User: My target is a DUF1150 family protein from Rhodobacterales. The site spans helices, a strand and loops, mixing hydrophobic and charged residues.

Target sequence: MAEPRETRIDQIDQVPRIVYVRAVDKAALPQDLQEATADIPAPYSLHAPDGERLAIVRDQKLAFLLARQNDLTPVYVN

Starting antibody Fv: VH: QVQLVQSGAEVKKPGSSVKVSCKASGYTFKEYSVHWVRQAPGQGLEWMGEIIVGLGSRDYNQRFKGRVTITADESTSTAYMELSSLRSEDTAVYYCARTLLFVSPDKNIWGQGTLVTVSS VL: DIVMTQTPLSLSVTPGQPASISCRSSQSTDEEDPGSYLHWYLQKPGQSPQLLIYETRKLKSGVPDRFSGSGSGTDFTLKISRVEAEDVGVYYCMQDRLFTMTFGQGTKLEIK

Co-folded model of the target and the binder:
């Protein structure tokens, strides 16, 4: 049995923890991340409600999967 | 320059613990995952677990469940792997590896390895 | 748990001759792009593992084109068209679909 993952908590009681899924603007990334994502056409990131970037993944489907594996509720944002 | 520099070799007695460090430089540490992989003498590579630094999320190979703890300190850009209740079978080279989650592994970086020897 | 099975476990090749290494996953990858999570590493004597081929067939920068990868579903192959002395080491397939690194047992390549 896997142990529960520790996640950020920015919520009131009984509200699922929300993360925002956003397409990455690669030009705005630090140079090491621009290099790491160079061959990925459309990477996505997970963000805390305060805007902090928590992870970068190579597509939207995987961003949602990662969030759900961490007991987070993913919400897409334009 | 992107680097992962691991702590030096250790000699440990059975039943003790070891904590190996993996210091990162030259990249945005928080945005990546760190994996730990070991290799016993003459054996293949064995994944031990990972930390997704930004989420604080940890996942472990069930073979090691209860004995391995992986942590990260963002302020020092350092990941740690602690293995407890050491046995002689835990003698191995321990590697850390930086990855970006579900992004092409062609940018993955490996540390130099840390030899941990467990002997009585 | 996913098991990655490599064959052969040991391979002795005359320089200039081809080599082929197979890797089979215990689980059929479920969907559209199973090869996206299948990679090959080379560990040269005394060194850390180094990525050689990623996503089944993509060569890491600096890897010679005598290396190639192929496969789909559960069966994957690494080929070297002409083995050179610098190719000695242990080759591992690795799958990382579920945030884990699952390695095959390794194939030791030697020059005879």
């Amino acid at each position: 049995m896997a142990e529960p993952r520790e996640t950020r908590i920015d919520q009131i009681d009984q509200v699922p923890r929300i993360v925002y899924v956003r397409a990455v603007d690669k030009a705005a990334l630090p140079q090491d991340l621009q290099e790491a994502t160079a061959d990925i056409p459309a990477p996505y990131s997970l963000h805390a409600p305060d805007g902090e970037r928590l992870a970068i993944v190579r597509d939207q489907k995987l961003a949602f999967l990662l969030a759900r594996q961490n007991d987070l509720t993913p919400v897409y944002v334009n | 320059q992107v680097q992962l520099v691991q702590s030096g070799a250790e000699v440990k007695k059975p039943g003790s613990s070891v904590k190996v460090s993996c210091k990162a430089s030259g990249y945005t540490f928080k945005e990546y995952s760190v994996h730990w992989v070991r290799q016993a003498p003459g054996q293949g590579l064995e994944w031990m677990g990972e930390i997704i630094v930004g989420l604080g999320s940890r996942d472990y190979n069930q073979r090691f469940k209860g004995r391995v703890t992986i942590t990260a300190d963002e302020s020092t850009s350092t990941a740690y792997m602690e293995l407890s209740s050491l046995r002689s079978e835990d003698t191995a080279v321990y590697y850390c590896a930086r990855t970006l989650l579900f992004v092409s592994p062609d940018k993955n970086i490996w540390g130099q390895g840390t030899l941990v020897t467990v002997s009585s | 748990d996913i098991v990655m099975t490599q064959t052969p476990l040991s391979l002795s090749v005359t320089p200039g001759q081809p080599a082929s290494i197979s890797c089979r996953s215990s689980q059929s990858t479920d969907e559209e792009d199973p090869g996206s999570y299948l990679h090959w590493y080379l560990q040269k004597p005394g060194q850390s593992p180094q990525l050689l081929i990623y996503e089944t067939r993509k060569l890491k920068s600096g890897v010679p084109d005598r290396f190639s990868g192929s496969g789909s579903g559960t069966d994957f192959t690494l080929k070297i068209s002409r083995v050179e002395a610098e190719d000695v080491g242990v080759y591992y397939c690795m799958q990382d679909r579920l945030f884990t690194m699952t390695f095959g047992q390794g194939t030791k390549l030697e020059i005879k």

Reply: The structures and binding outcomes here are all computed predictions, with no experimental measurement behind them. Numbering runs sequentially along each chain, and VH or VL marks the binder's residues.

User: VH Leu55 in CDR-H2 rests against target Leu54 and Leu66. I'm worried L55Y might wreck binding. Should I be?

Reply: Yes, binding is predicted to worsen, so the start remains the working design. Tyrosine keeps target Leu54 but loses Leu66, the pose shifts, and VL Tyr37 loses its hydrogen bond to target Arg58. The ring probably fits this hydrophobic patch poorly.

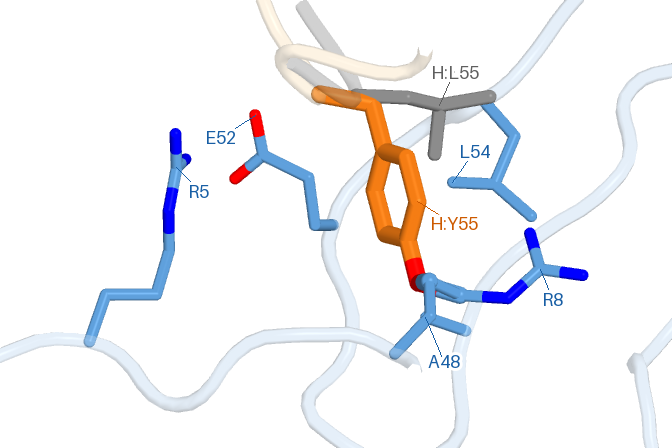
VH L55Y near target Glu52 and Leu54, with the old side chain gray, the new one orange and target residues blue. Here and below, any dashes link polar atoms that lie close in one sampled model; some don't hold up in repeat predictions, and the text doesn't count them.

User: VL Tyr54, in the framework, grazes target Asp39. Would Y54D be expected to raise or lower binding?

Reply: Neither; predicted binding is about the same, and tyrosine stays. Aspartate makes no lasting contact, suggesting the original touch matters little.

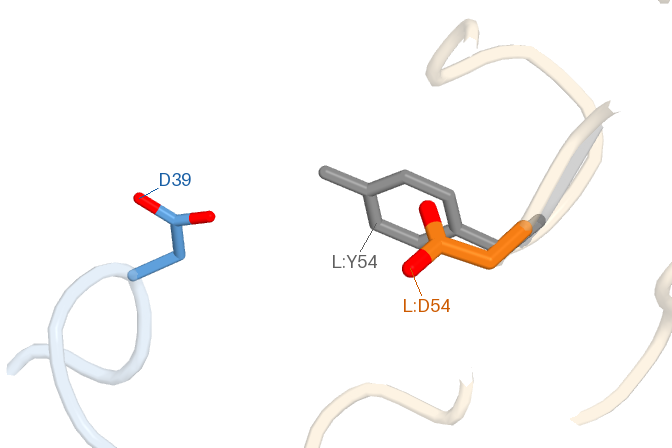
VL Y54D with target Asp39.

User: VH Lys30 forms a salt bridge with target Glu52, and VH Ser57 hydrogen-bonds to target Asn70. Is the binder improved by K30W+S57N?

Reply: It appears not; predicted binding is far worse, and the pair is dropped. With no reliable pose, there are no new contacts to read. Losing either polar interaction could contribute.

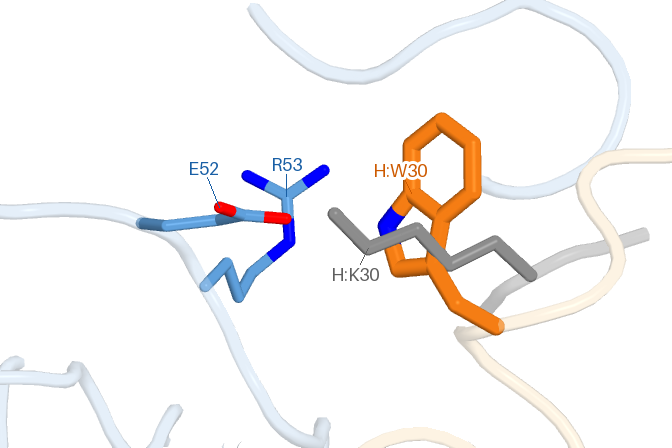
VH K30W with target Glu52 and Arg53.

User: VH Pro105 in CDR-H3 and VL Gly35 in CDR-L1 make no consistent target contact. How does binding shift, if at all, with VH P105R + VL G35Y?

Reply: It shifts upward in the prediction, and both enter the working design. VL Tyr35 lies against target Arg58, while VH Arg105 finds no steady partner. The pose moves, adding a VH Thr28 contact with target Leu33 and a hydrogen bond from VH Lys30 to the target Arg53 backbone, though VH Glu74 nears the like-charged target Glu52. Ring packing against arginine may help, but neither substitution is tested alone.

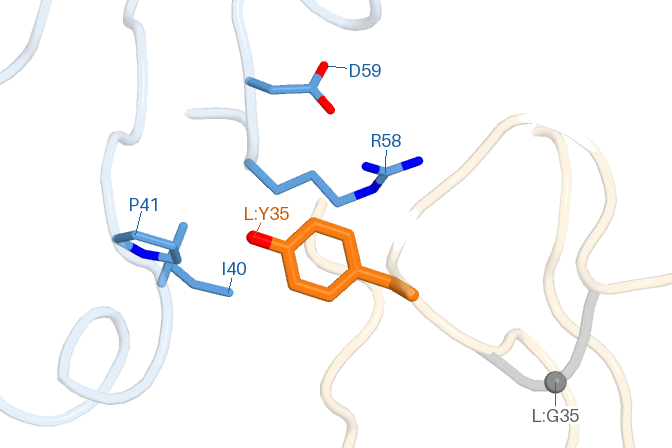
VL G35Y with target Ile40, Pro41, Arg58 and Asp59.

User: VH Leu55 now touches target Ile9, Leu54 and Leu66, and VH Ser57 still bonds to target Asn70. Is L55V+S57N a gain or a loss?

Reply: A large predicted loss, so neither is kept. The candidate cannot be placed with confidence. Valine may be too short to span that patch, though the asparagine could also be responsible.

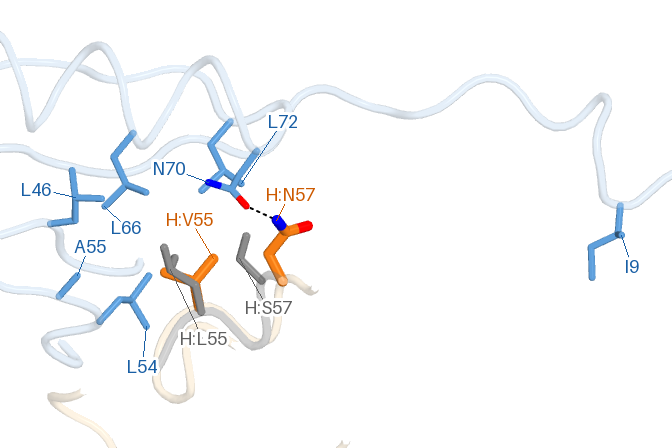
VH L55V+S57N with target Ile9, Leu54, Leu66 and Asn70.

User: VH Ser104 brushes target Asp39. Should I worry about changing it along with that same leucine, in VH L55Y+S104R?

Reply: Yes, binding is predicted to fall sharply, with no dependable pose, and the working design stands. L55Y is already unfavorable alone in the starting design; the arginine's share is unknown.

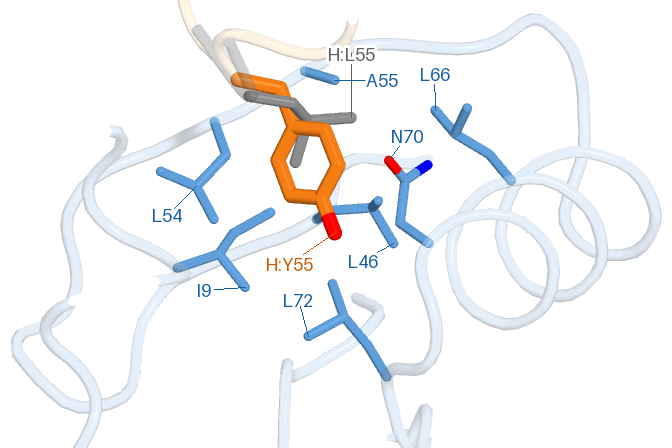
VH L55Y with target Ile9, Leu54 and Leu66.

User: VH Glu31 in CDR-H1 contacts target Leu33 and forms a salt bridge with Arg53. Would E31I raise or lower binding?

Reply: Neither; expected binding hardly changes, and glutamate stays. Isoleucine nestles against target Leu33, Arg53 and Ile56. The salt bridge goes, and the shifted pose costs hydrogen bonds from VH Lys30 and Tyr32. Hydrophobic packing plausibly offsets those losses.

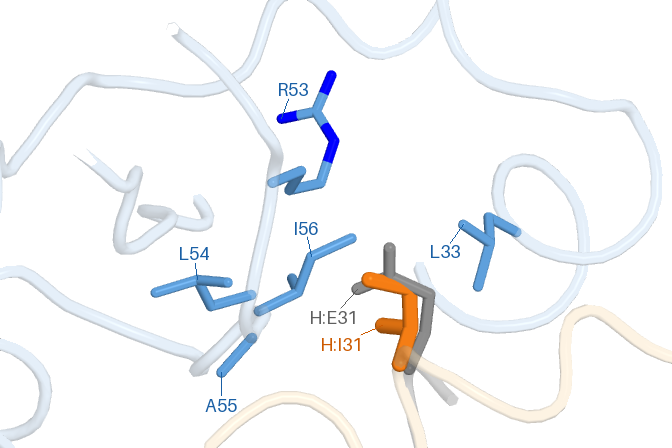
VH E31I with target Leu33, Arg53 and Ile56.

User: VH Gly56 just reaches target Thr7, beside the bond from VH Ser57 to target Asn70. Does G56Y+S57N improve the binder?

Reply: It appears not; modelled binding worsens, and both are discarded. Tyrosine lies along target Arg5, Glu6 and Thr7, and asparagine retains the Asn70 bond, but VH Thr28 loses target Leu33. The loop may need glycine's flexibility more than extra contacts.

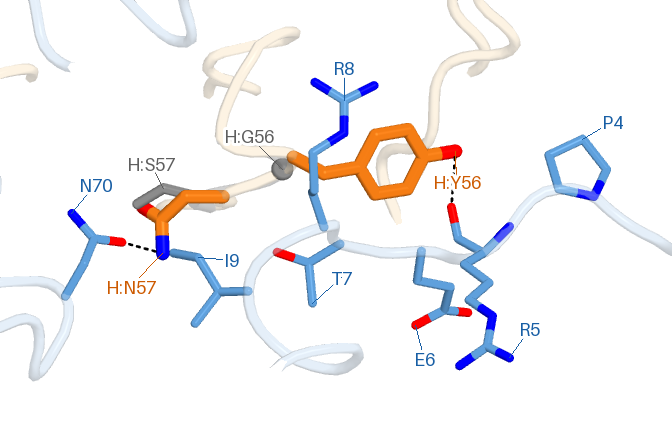
VH G56Y+S57N with target Arg5, Glu6, Thr7 and Asn70.

User: VH Lys107 skims target Glu35 and Ala36, while VL Phe99 in CDR-L3 leans on target Leu66 and Gln69. How does binding shift with VH K107Q + VL F99V?

Reply: It doesn't shift appreciably in the prediction, and the working design is unchanged. Neither new residue holds a target contact, so the old contacts seem dispensable in this setting.

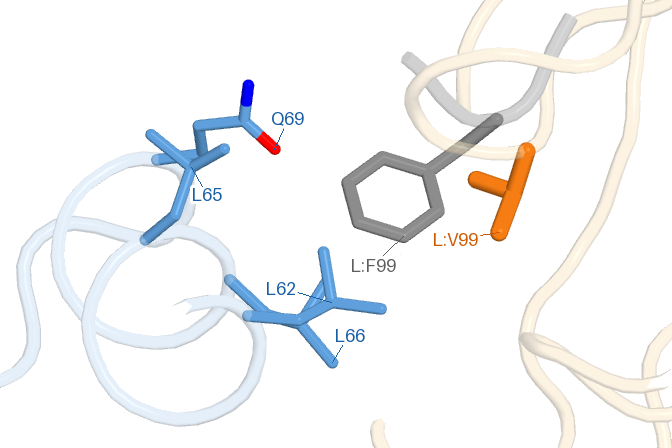
VL F99V with target Leu62, Leu65, Leu66 and Gln69.

User: Back at VH Gly56, with its light touch on target Thr7, is G56L alone a gain or a loss?

Reply: A predicted loss, so glycine stays. Leucine only grazes target Glu6. Both candidates replacing this glycine fare worse, consistent with a backbone shape that larger residues adopt less easily.

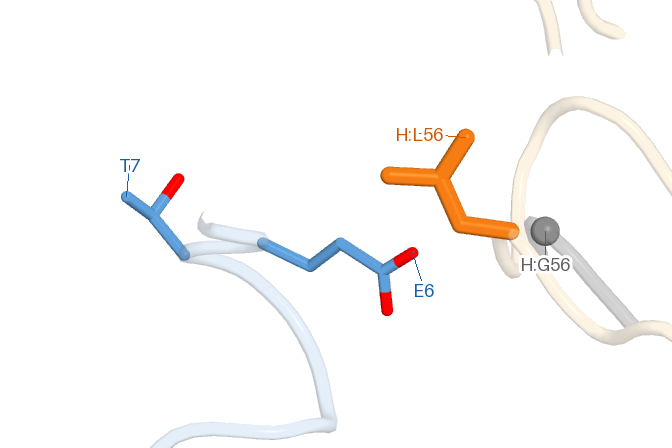
VH G56L with target Glu6 and Thr7.

User: VL Glu31 in CDR-L1 has no stable target contact. Should I be worried about VL E31D?

Reply: No, it is predicted to enhance binding and joins the working design. Aspartate has no stable contact either. Elsewhere, VH Glu50 gains a salt bridge with target Arg5, VH Ile52 packs against that arginine, and the VH Gly54 backbone hydrogen-bonds to target Arg8. The effect looks indirect, and the contacts don't explain how it arises.

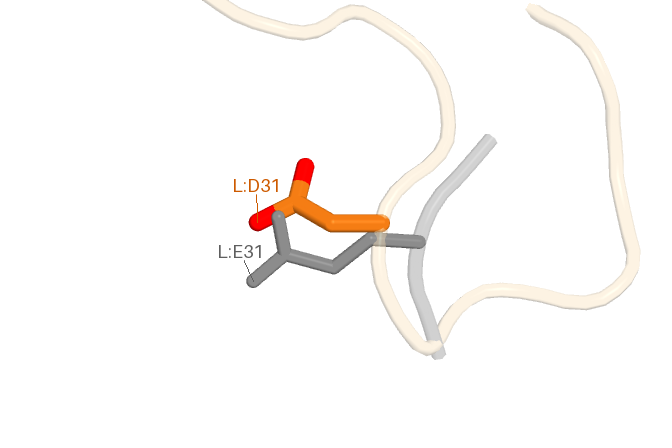
VL E31D, with no target residue close enough to draw.

User: VH Glu31 still touches target Leu33 and pairs with Arg53. VH Phe102 in CDR-H3 contacts target Arg58 and Leu62, with its backbone bonded to Arg58. Would VH E31D+F102G raise or lower binding?

Reply: Raise it, according to the prediction, and both carry forward. Aspartate keeps the salt bridge and Leu33 contact while adding target Ile56. Glycine preserves the backbone bond, VH Leu101 gains a backbone-to-backbone hydrogen bond with target Arg58, and VL Phe99 reaches target Leu62. Removing the ring may let the loop settle closer, but the credit cannot be divided.

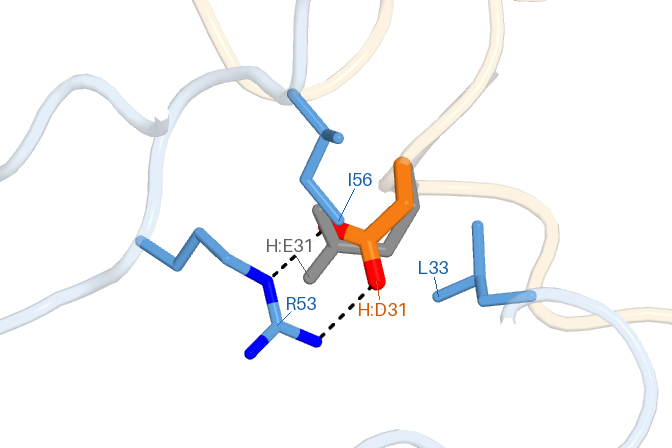
VH E31D with target Leu33, Arg53 and Ile56.

User: VL Tyr35 lies against target Arg58. Is the binder improved by Y35H?

Reply: It appears so; computed binding improves, and the working design takes histidine. It keeps the packing and adds a hydrogen bond to Arg58, probably because an unprotonated ring nitrogen can accept one from arginine.

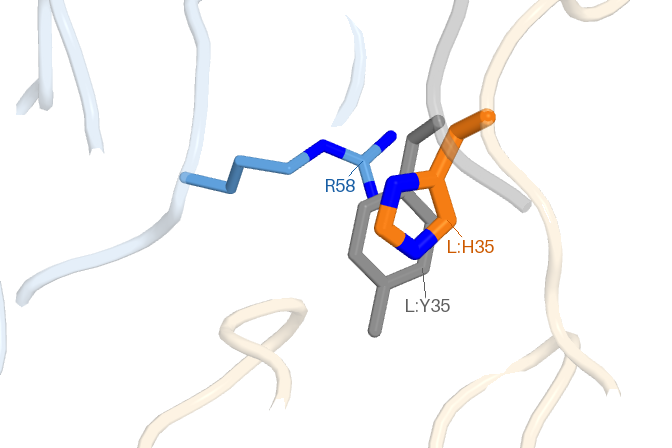
VL Y35H with target Arg58.

User: VH Asp31 touches target Leu33 and Ile56 and pairs with Arg53, while VL Tyr37 hydrogen-bonds to target Arg58. How does binding shift with VH D31A + VL Y37F?

Reply: Predicted binding shifts steeply downward, so both are rejected. Alanine retains only Leu33, and phenylalanine touches Arg58 without bonding. Hydrogen bonds also vanish between VL His35 and target Arg58, VH Lys30 and target Arg53, and the backbones of VH Leu55 and target Leu54. Stripping polar partners from both arginines is the likely cause, though either substitution could dominate.

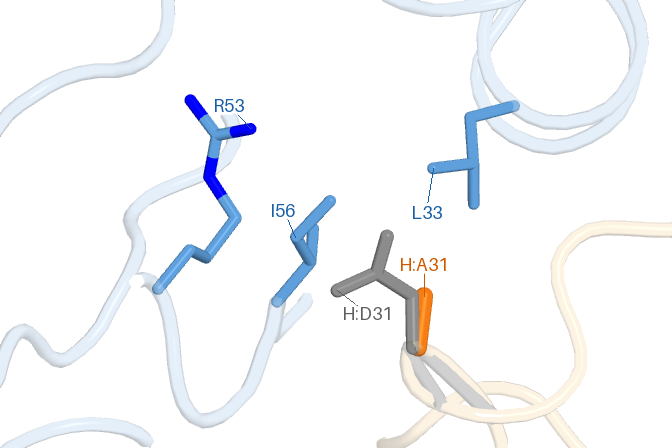
VH D31A with target Leu33, Arg53 and Ile56.

User: VH Gly54 lightly touches target Leu54. VH Leu55 sits against target Ile9, Leu54 and Leu66, its backbone bonding to Thr7, Arg8 and Leu54. Is VH G54L+L55Y a gain or a loss?

Reply: A large predicted loss, with no trustworthy pose, and neither is adopted. Added bulk probably crowds this closely fitted loop, although G54L's own effect is unresolved.

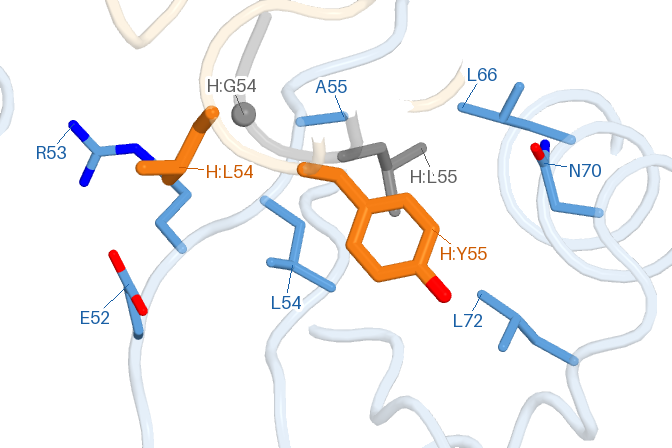
VH G54L+L55Y with target Arg53, Leu54, Leu66 and Asn70.

User: Which design comes out best overall?

Reply: The one carrying VH E31D+F102G+P105R and VL E31D+G35H, predicted to bind far better than the start, with a confidently modelled interface.

Its sequence: VH: QVQLVQSGAEVKKPGSSVKVSCKASGYTFKDYSVHWVRQAPGQGLEWMGEIIVGLGSRDYNQRFKGRVTITADESTSTAYMELSSLRSEDTAVYYCARTLLGVSRDKNIWGQGTLVTVSS VL: DIVMTQTPLSLSVTPGQPASISCRSSQSTDDEDPHSYLHWYLQKPGQSPQLLIYETRKLKSGVPDRFSGSGSGTDFTLKISRVEAEDVGVYYCMQDRLFTMTFGQGTKLEIK

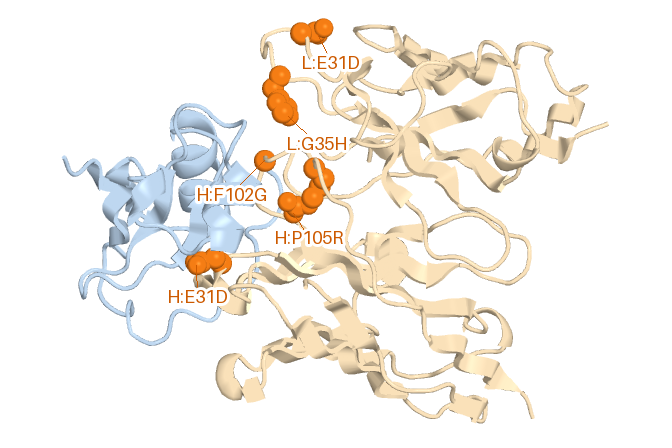
The whole final complex, with the target pale blue, the binder pale orange and side chains differing from the start as orange spheres.

User: What does this target want from a binder?

Reply: The predictions favor leucine at VH 55 against target Ile9, Leu54 and Leu66, and polar partners for the target's arginines. Arg58 bonds to VL His35, VL Tyr37 and the CDR-H3 backbone, where glycine suffices at VH 102. Arg5 pairs with VH Glu50 and Asp59. Arg53 pairs with an acid at VH 31, although isoleucine roughly matches glutamate there. VH Thr28 and Tyr32 supply hydroxyls for target Asp32.

They disfavor tyrosine at VH 55, bulky replacements for VH Gly56, and removing the VH 31 acid and VL 37 hydroxyl together. VH K30W, G54L, L55V, S57N and S104R appear only in losing pairs, so they merit caution without individual blame.